# Fitting a helical minibinder to a cyclic nucleotide-binding domain

The surface covered by this 90-residue minibinder ran along the C-terminal helices of a cyclic nucleotide-binding domain protein from *Posidoniimonas polymericola*, and spilled onto neighbouring strands and loops. Every structure and binding effect described here was computed, not measured.

Target sequence: MIMSAQVTADSLKNLKVFSAVPKDELQQVAELCEEVQIPAGSVLFRQNEEASDVYVIVDGEVSLVVCDAISACRQIGVARAGELVGWSSVLERRLLTDMACANTAVTALKIDGSALLDYCQSHTKFGFELMRMTALTIAERLSGTRNQLMEVHGTHLPEVRLESD

Starting binder: GKEREELIKELQQILDKLEEEMREFASFFRRLREAFIDEEKRKKKDDDGDDDEFSPELFQLFKELMKALEQLVETYEEFEKLFFKLKKEQ

Folding the sequences together gives this model.
Amino acid sequence: MIMSAQVTADSLKNLKVFSAVPKDELQQVAELCEEVQIPAGSVLFRQNEEASDVYVIVDGEVSLVVCDAISACRQIGVARAGELVGWSSVLERRLLTDMACANTAVTALKIDGSALLDYCQSHTKFGFELMRMTALTIAERLSGTRNQLMEVHGTHLPEVRLESD
Amino acid sequence: GKEREELIKELQQILDKLEEEMREFASFFRRLREAFIDEEKRKKKDDDGDDDEFSPELFQLFKELMKALEQLVETYEEFEKLFFKLKKEQ
């Protein structure tokens, strides 16, 4: 027999992804959530599977990994407490583009992706804040990747000099 | 060599596309934020404080912002796949 722990608005308020959401909306979101325990080494979802569930990390660490056809894999990000995994593929309504692996034992809130998307559309204040956090996450990752590209490329190319003049 | 240089060129082109799409998203986001503020002022003037639903026009803007975010995410994931290929080539 598997029992779910109750999820409350107060527990959501402390999570980064929900930090700017009004408390009265958090209780409705809490009712969509199921708290789950994921053992270290377990896979939350696999690349090329249909996007279904979204996970908000409460405790622990999840690596996001992309593998090519020859089984070479690259970690593209790490999700920690307060962060979402699986949301971008639900948003795109496409197959999952990465794999999520628990690096540690993980406590997470599991949310049906379709329900979360529908909730955002009917509760536009919540949807607005979630999209803002998603865009900020992408901007941070893009900035980091741009710096890595410049390190590989810019120590060798004069274009960096021209831009800084 | 030659393969690496073409890969870097492709990455630079996609990065430029990403920056353009990020700029476009930021523009839509700003428009929607301003529309939120105007709608909140209108609700307070009309003394209708508990209505969380917005006009059909505002809701359509929200849907368009979501679509712009979807495009941005898709392009970012293309960039990451190609960048992974560059890092692996060393």

The binder's first and third helices lay against the target's Phe128, Met131, Ile138, Leu142 and Leu149, a largely hydrophobic strip. Each step applied substitutions to the incumbent, the best design so far.

## Step 1: E19L, D52F, F62M and E77M

Together, E19L, D52F, F62M and E77M were predicted to bind worse. Originally, the binder's Glu19 formed a salt bridge with target Arg146, Phe62 packed around target Met131, and Glu77 hydrogen-bonded to target Thr97. The variant had no reliable pose, so the cause remained unclear.

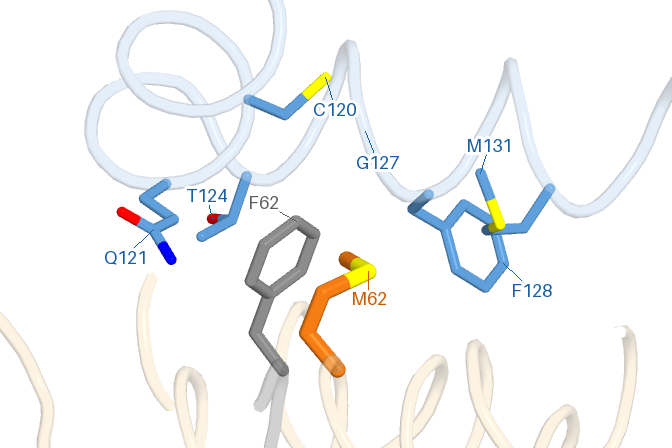
F62M near target Gln121, Thr124 and Met131, with the old side chain gray, the new one orange and target residues blue. Here and below, any dashes link polar atoms that lie close in one sampled model; the text goes by what most predictions agree on, which may be fewer bonds.

## Step 2: F83M

F83M left predicted affinity about the same. The binder's phenylalanine had touched target Arg74, Thr145, Gln148 and Leu149, whereas methionine kept only Thr145. New contacts between the first helix and the target's C-terminal tail may have compensated. The starting design stayed.

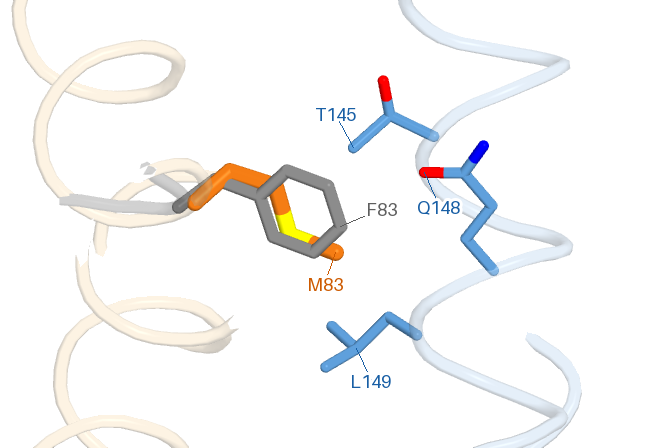
F83M beside target Thr145, Gln148 and Leu149, with the old binder laid onto the new pose.

## Step 3: K87M

K87M was expected to enhance affinity greatly, and became the incumbent. Lysine had made no steady contact, but methionine packed against target Arg74, Gln148 and Val152. An uncharged, flexible chain probably suited a patch flanked by valine and a positive arginine.

The pose also shifted. The binder's Leu15 and Met22 picked up the target's tail at Leu157, Pro158 and Val160, while the Glu19 salt bridge disappeared.

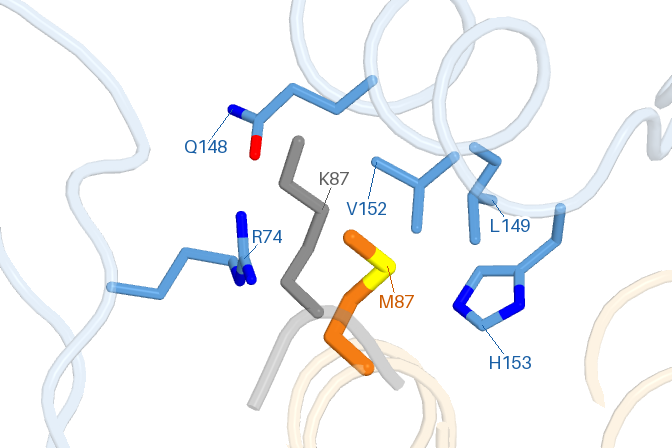
K87M among target Arg74, Gln148 and Val152.

## Step 4: L32F

With L32F, the design was predicted to bind worse. The ring kept leucine's contact with target Phe128 and added Thr124, yet the binder's Leu15 and Met22 lost tail contacts. Extra bulk may have disturbed how the whole helix lay.

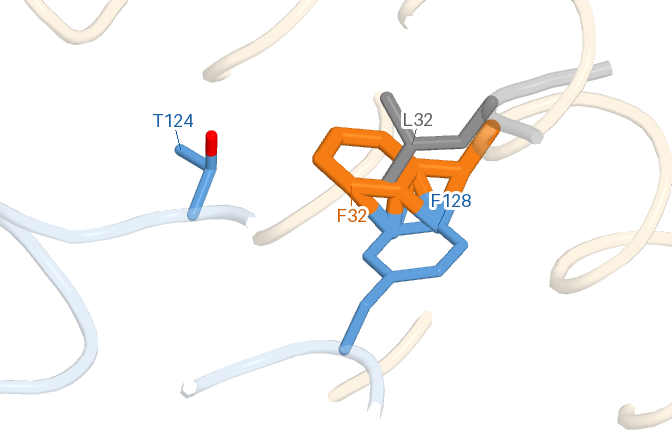
L32F beside target Thr124 and Phe128.

## Step 5: R4T, M22T, L32W and Y76W

Combining R4T, M22T, L32W and Y76W was expected to reduce affinity sharply. Both threonines lacked steady contacts, whereas the binder's Arg4 had touched target His153 and Met22 had bridged target Ala139 and the tail. Trp32 added target Thr124, and Trp76 traded target Ile138 for Thr145. No single substitution could be blamed.

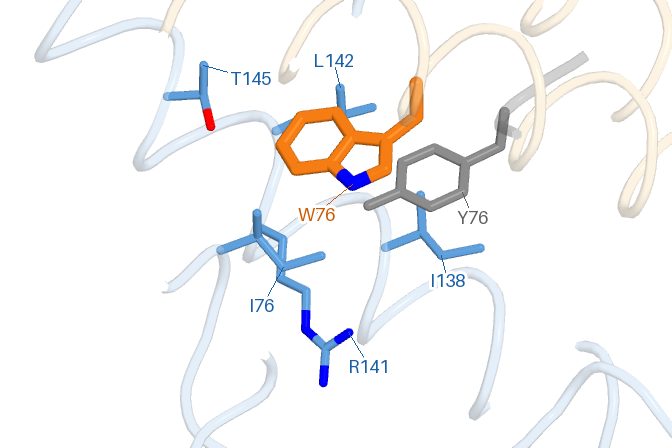
Y76W near target Ile138, Arg141, Leu142 and Thr145.

## Step 6: M22L and E74I

The pair M22L and E74I was predicted to bind far worse. The binder's previously unengaged position 74 gained target Arg94, but Leu22 merely grazed target Leu142, giving up methionine's contacts with Ala139, Val160, Arg161 and Leu162. Binder Leu15 also slipped off the tail.

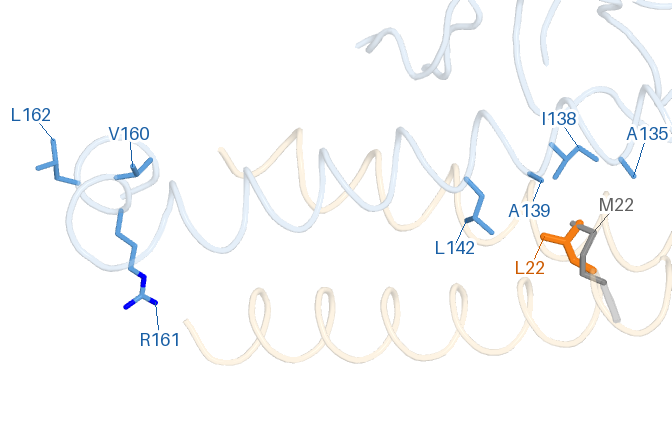
M22L near target Ala139, Leu142 and Val160.

## Step 7: A68G

A68G was expected to reduce affinity. Neither residue touched the target steadily, so direct contacts offered no explanation. Glycine favors helices less than alanine does and may have loosened the binder's third helix.

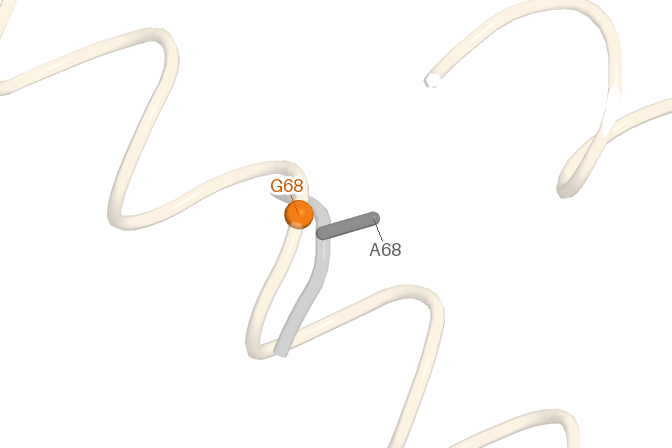
A68G, with no target residue close enough to draw.

## Step 8: F59N, E74Y, E80I and F83T

Predicted binding hardly moved with F59N, E74Y, E80I and F83T, and the incumbent stayed. Binder Ile80 kept target Ile76 but lost a hydrogen bond to Thr97, along with an unfavorable charge near Asp98. Thr83 gave up much of phenylalanine's packing but hydrogen-bonded to target Arg74. Asn59 and Tyr74 only brushed the surface. Gains and losses may have cancelled.

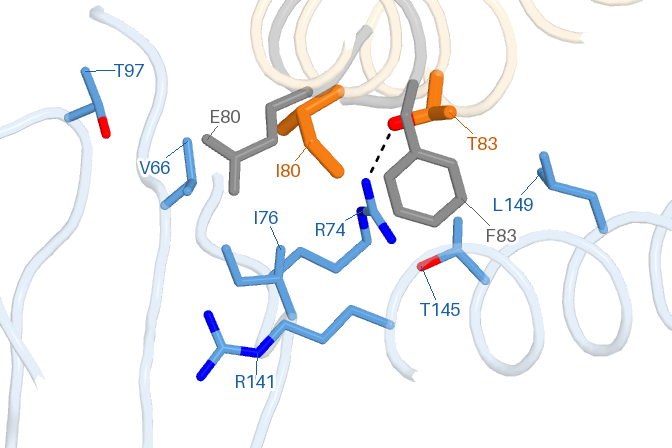
F83T and E80I near target Arg74, Ile76, Thr97 and Leu149.

## Step 9: I8S, Q12M, L15F and F79N

I8S, Q12M, L15F and F79N made no appreciable difference to expected affinity and were dropped. The binder's Phe15 spanned the target's helix and tail, from Leu142 to Val160, while Ser8 and Met12 reached target His153. However, Asn79 largely surrendered phenylalanine's packing against target Leu142 and Thr145, perhaps offsetting those additions.

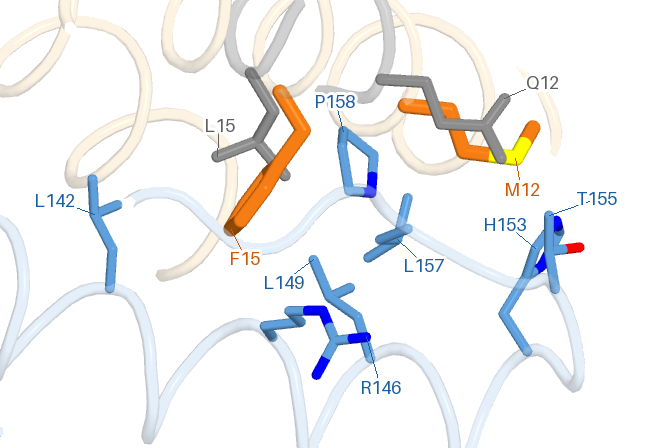
L15F and Q12M near target Leu142, Leu149, His153 and Leu157.

## Step 10: M22L

On its own, M22L was predicted to bind much worse. Leucine retained only target Val160, losing Ala139, Arg161 and Leu162. This substitution was therefore enough to account for a drop like that in step 6. Leucine is similarly hydrophobic, so methionine's reach and flexibility probably mattered.

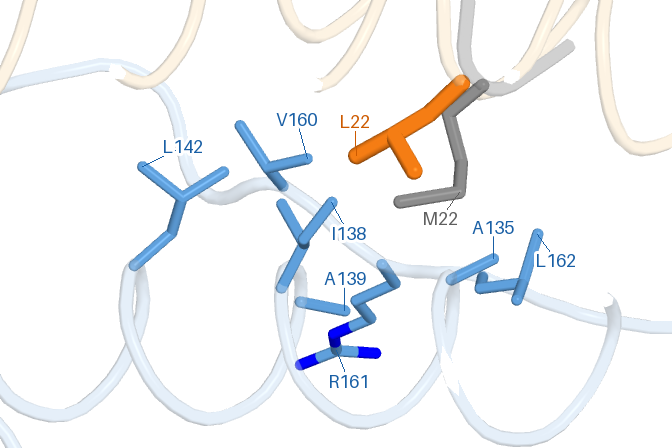
M22L beside target Ala139, Val160, Arg161 and Leu162.

## Step 11: M22V and Q90Y

A large reduction in affinity was expected for M22V with Q90Y. The binder's new Tyr90 packed against target Val152 and His153 and hydrogen-bonded to the latter. Short, branched Val22 scarcely reached target Leu162, making lost packing there the likelier cause, though it was not isolated.

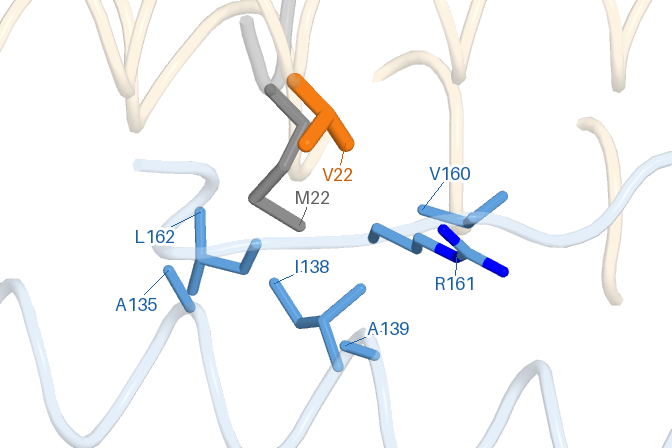
M22V near target Ala139, Val160 and Leu162.

## Step 12: Q12L, R23Y, E77G and Q90T

The design carrying Q12L, R23Y, E77G and Q90T was predicted to bind worse. Binder position 12 switched from target Leu157 to Leu149, and Gly77 nearly lost target Thr97. Tyr23 and Thr90 added little or no contact. Weaker tail packing or another helical glycine could have been responsible.

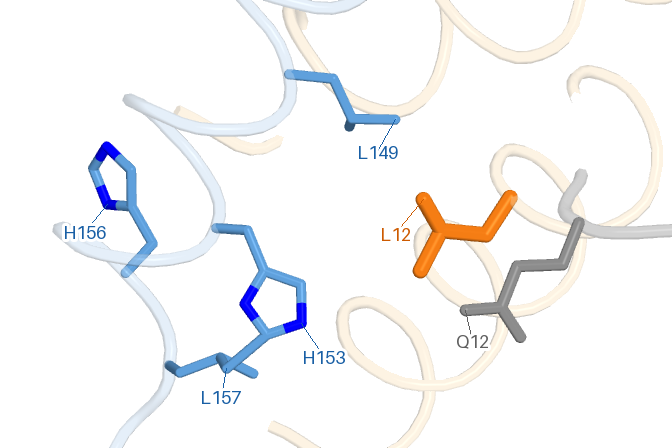
Q12L near target Leu149, His153 and Leu157.

## Step 13: M22D

M22D was expected to reduce affinity substantially. Aspartate kept only target Val160, the pose shifted, and the binder's Phe25 lost target Met131. Like the other replacements here, it lacked methionine's length, and it also brought a charge into largely nonpolar surroundings.

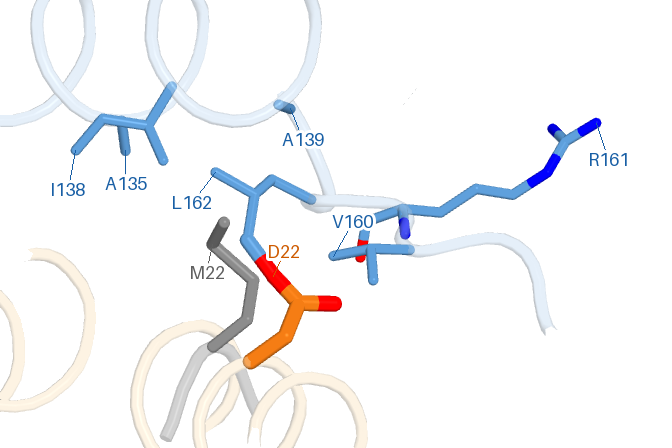
M22D near target Ala139, Val160 and Leu162.

## Step 14: F59E and K63Q

With F59E and K63Q, the design was predicted to bind better, and both were carried forward. The binder's Phe59 had only grazed target Gln121. Afterwards Gln63 did so, and Glu59 had no steady partner. These marginal contacts did not explain the gain, although a polar residue may suit position 59 if it is exposed.

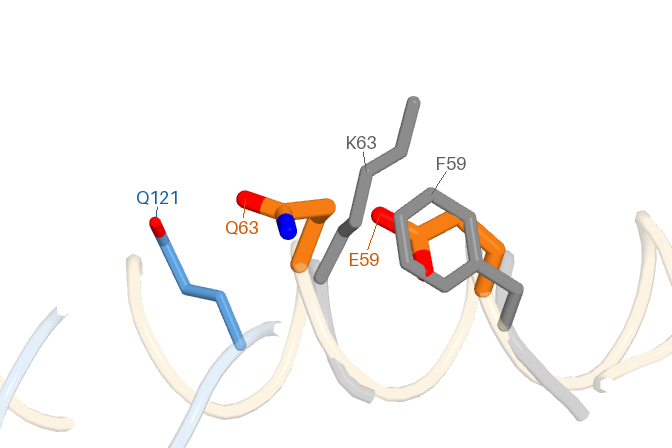
F59E and K63Q near target Gln121.

## Step 15: E5K, E74M, E77D and E80K

E5K, E74M, E77D and E80K were together expected to enhance affinity, giving a new incumbent. The binder's Glu80 had sat near the like-charged target Asp98. Lys80 formed a salt bridge with it, kept Thr97 and Ile76, and added Val66.

Binder Met74 packed against target Glu92, with a backbone hydrogen bond. Asp77 hydrogen-bonded to target Thr97 despite lying near negative Glu92, and Lys5 made no steady contact. The charge reversal at position 80 was a plausible contributor, but was never tested alone.

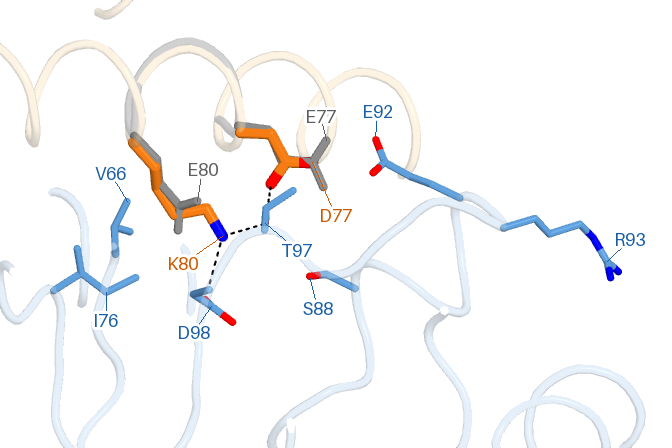
E80K and E77D near target Glu92, Thr97 and Asp98.

## Step 16: F29L and L86V

Expected affinity was essentially unchanged by F29L and L86V, so neither was kept. Binder Leu29 still packed against target Phe128 and Arg132. Val86 still touched target Leu149 and His153, though without the backbone hydrogen bond. Smaller hydrophobic residues apparently sufficed.

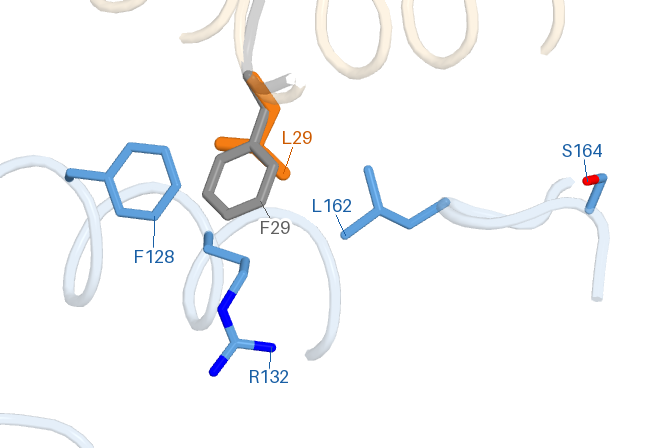
F29L beside target Phe128 and Arg132.

## Step 17: I8T, E19T, A26W and F54A

I8T, E19T, A26W and F54A were predicted to bind about as well as the incumbent, which stayed. Unlike alanine, the binder's Trp26 packed broadly against target Arg132, Ala135, Leu136 and the tail's end, hydrogen-bonding to the Glu163 backbone. Meanwhile Thr8 lost target His153 and Thr155, Ala54 lost Thr124, and Thr19 remained peripheral. The losses may have masked a benefit from tryptophan.

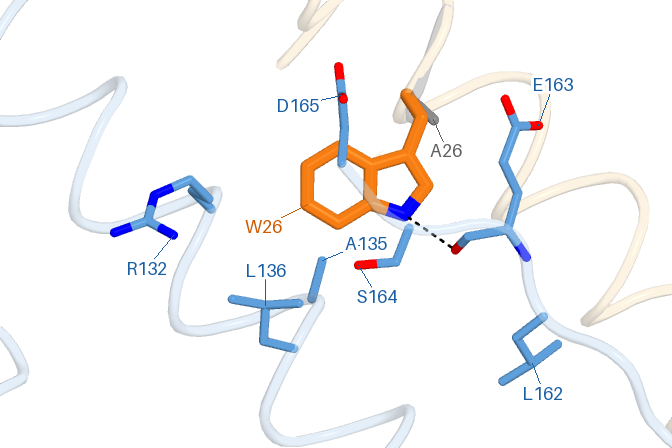
A26W near target Arg132, Ala135, Leu136 and Glu163.

## The resulting design

The best design came from step 15 and carried E5K, F59E, K63Q, E74M, E77D, E80K and K87M. It was predicted to bind far better than the start, with a confidently modelled interface.

Final binder: GKERKELIKELQQILDKLEEEMREFASFFRRLREAFIDEEKRKKKDDDGDDDEFSPELEQLFQELMKALEQLVMTYDEFKKLFFKLMKEQ

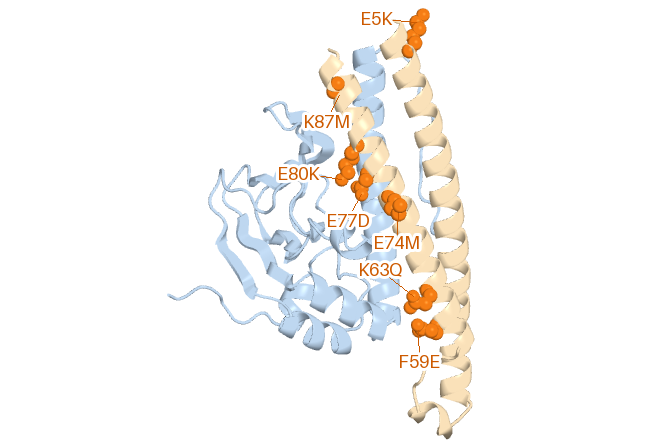
The final complex, with the target pale blue, the binder pale orange and the changed side chains as orange spheres.

## What this target wants

The predictions favored methionine at two binder positions, each supported by a single substitution. Met22 bridged target Ala139 and the tail's Val160 and Leu162, and every design replacing it fared far worse. Met87 nestled against target Arg74, Leu149 and Val152.

Hydrophobic packing carried much of the rest. The binder's Phe29, Leu32 and Phe36 surrounded target Phe128; Phe62, Leu65 and Leu69 covered Met131; Tyr76, Phe79 and Phe83 followed the helix from Ile138 to Leu149; and Leu15 held the tail. Binder positions 29, 83 and 86 appeared tolerant of smaller side chains.

At the polar edge, the predictions favored a combination with binder Lys80 facing target Asp98, Asp77 at Thr97 and Met74 at Glu92, as well as the polar pair Glu59 and Gln63. They disfavored shorter or branched residues at binder position 22, aromatic bulk at 32 and glycine within the third helix.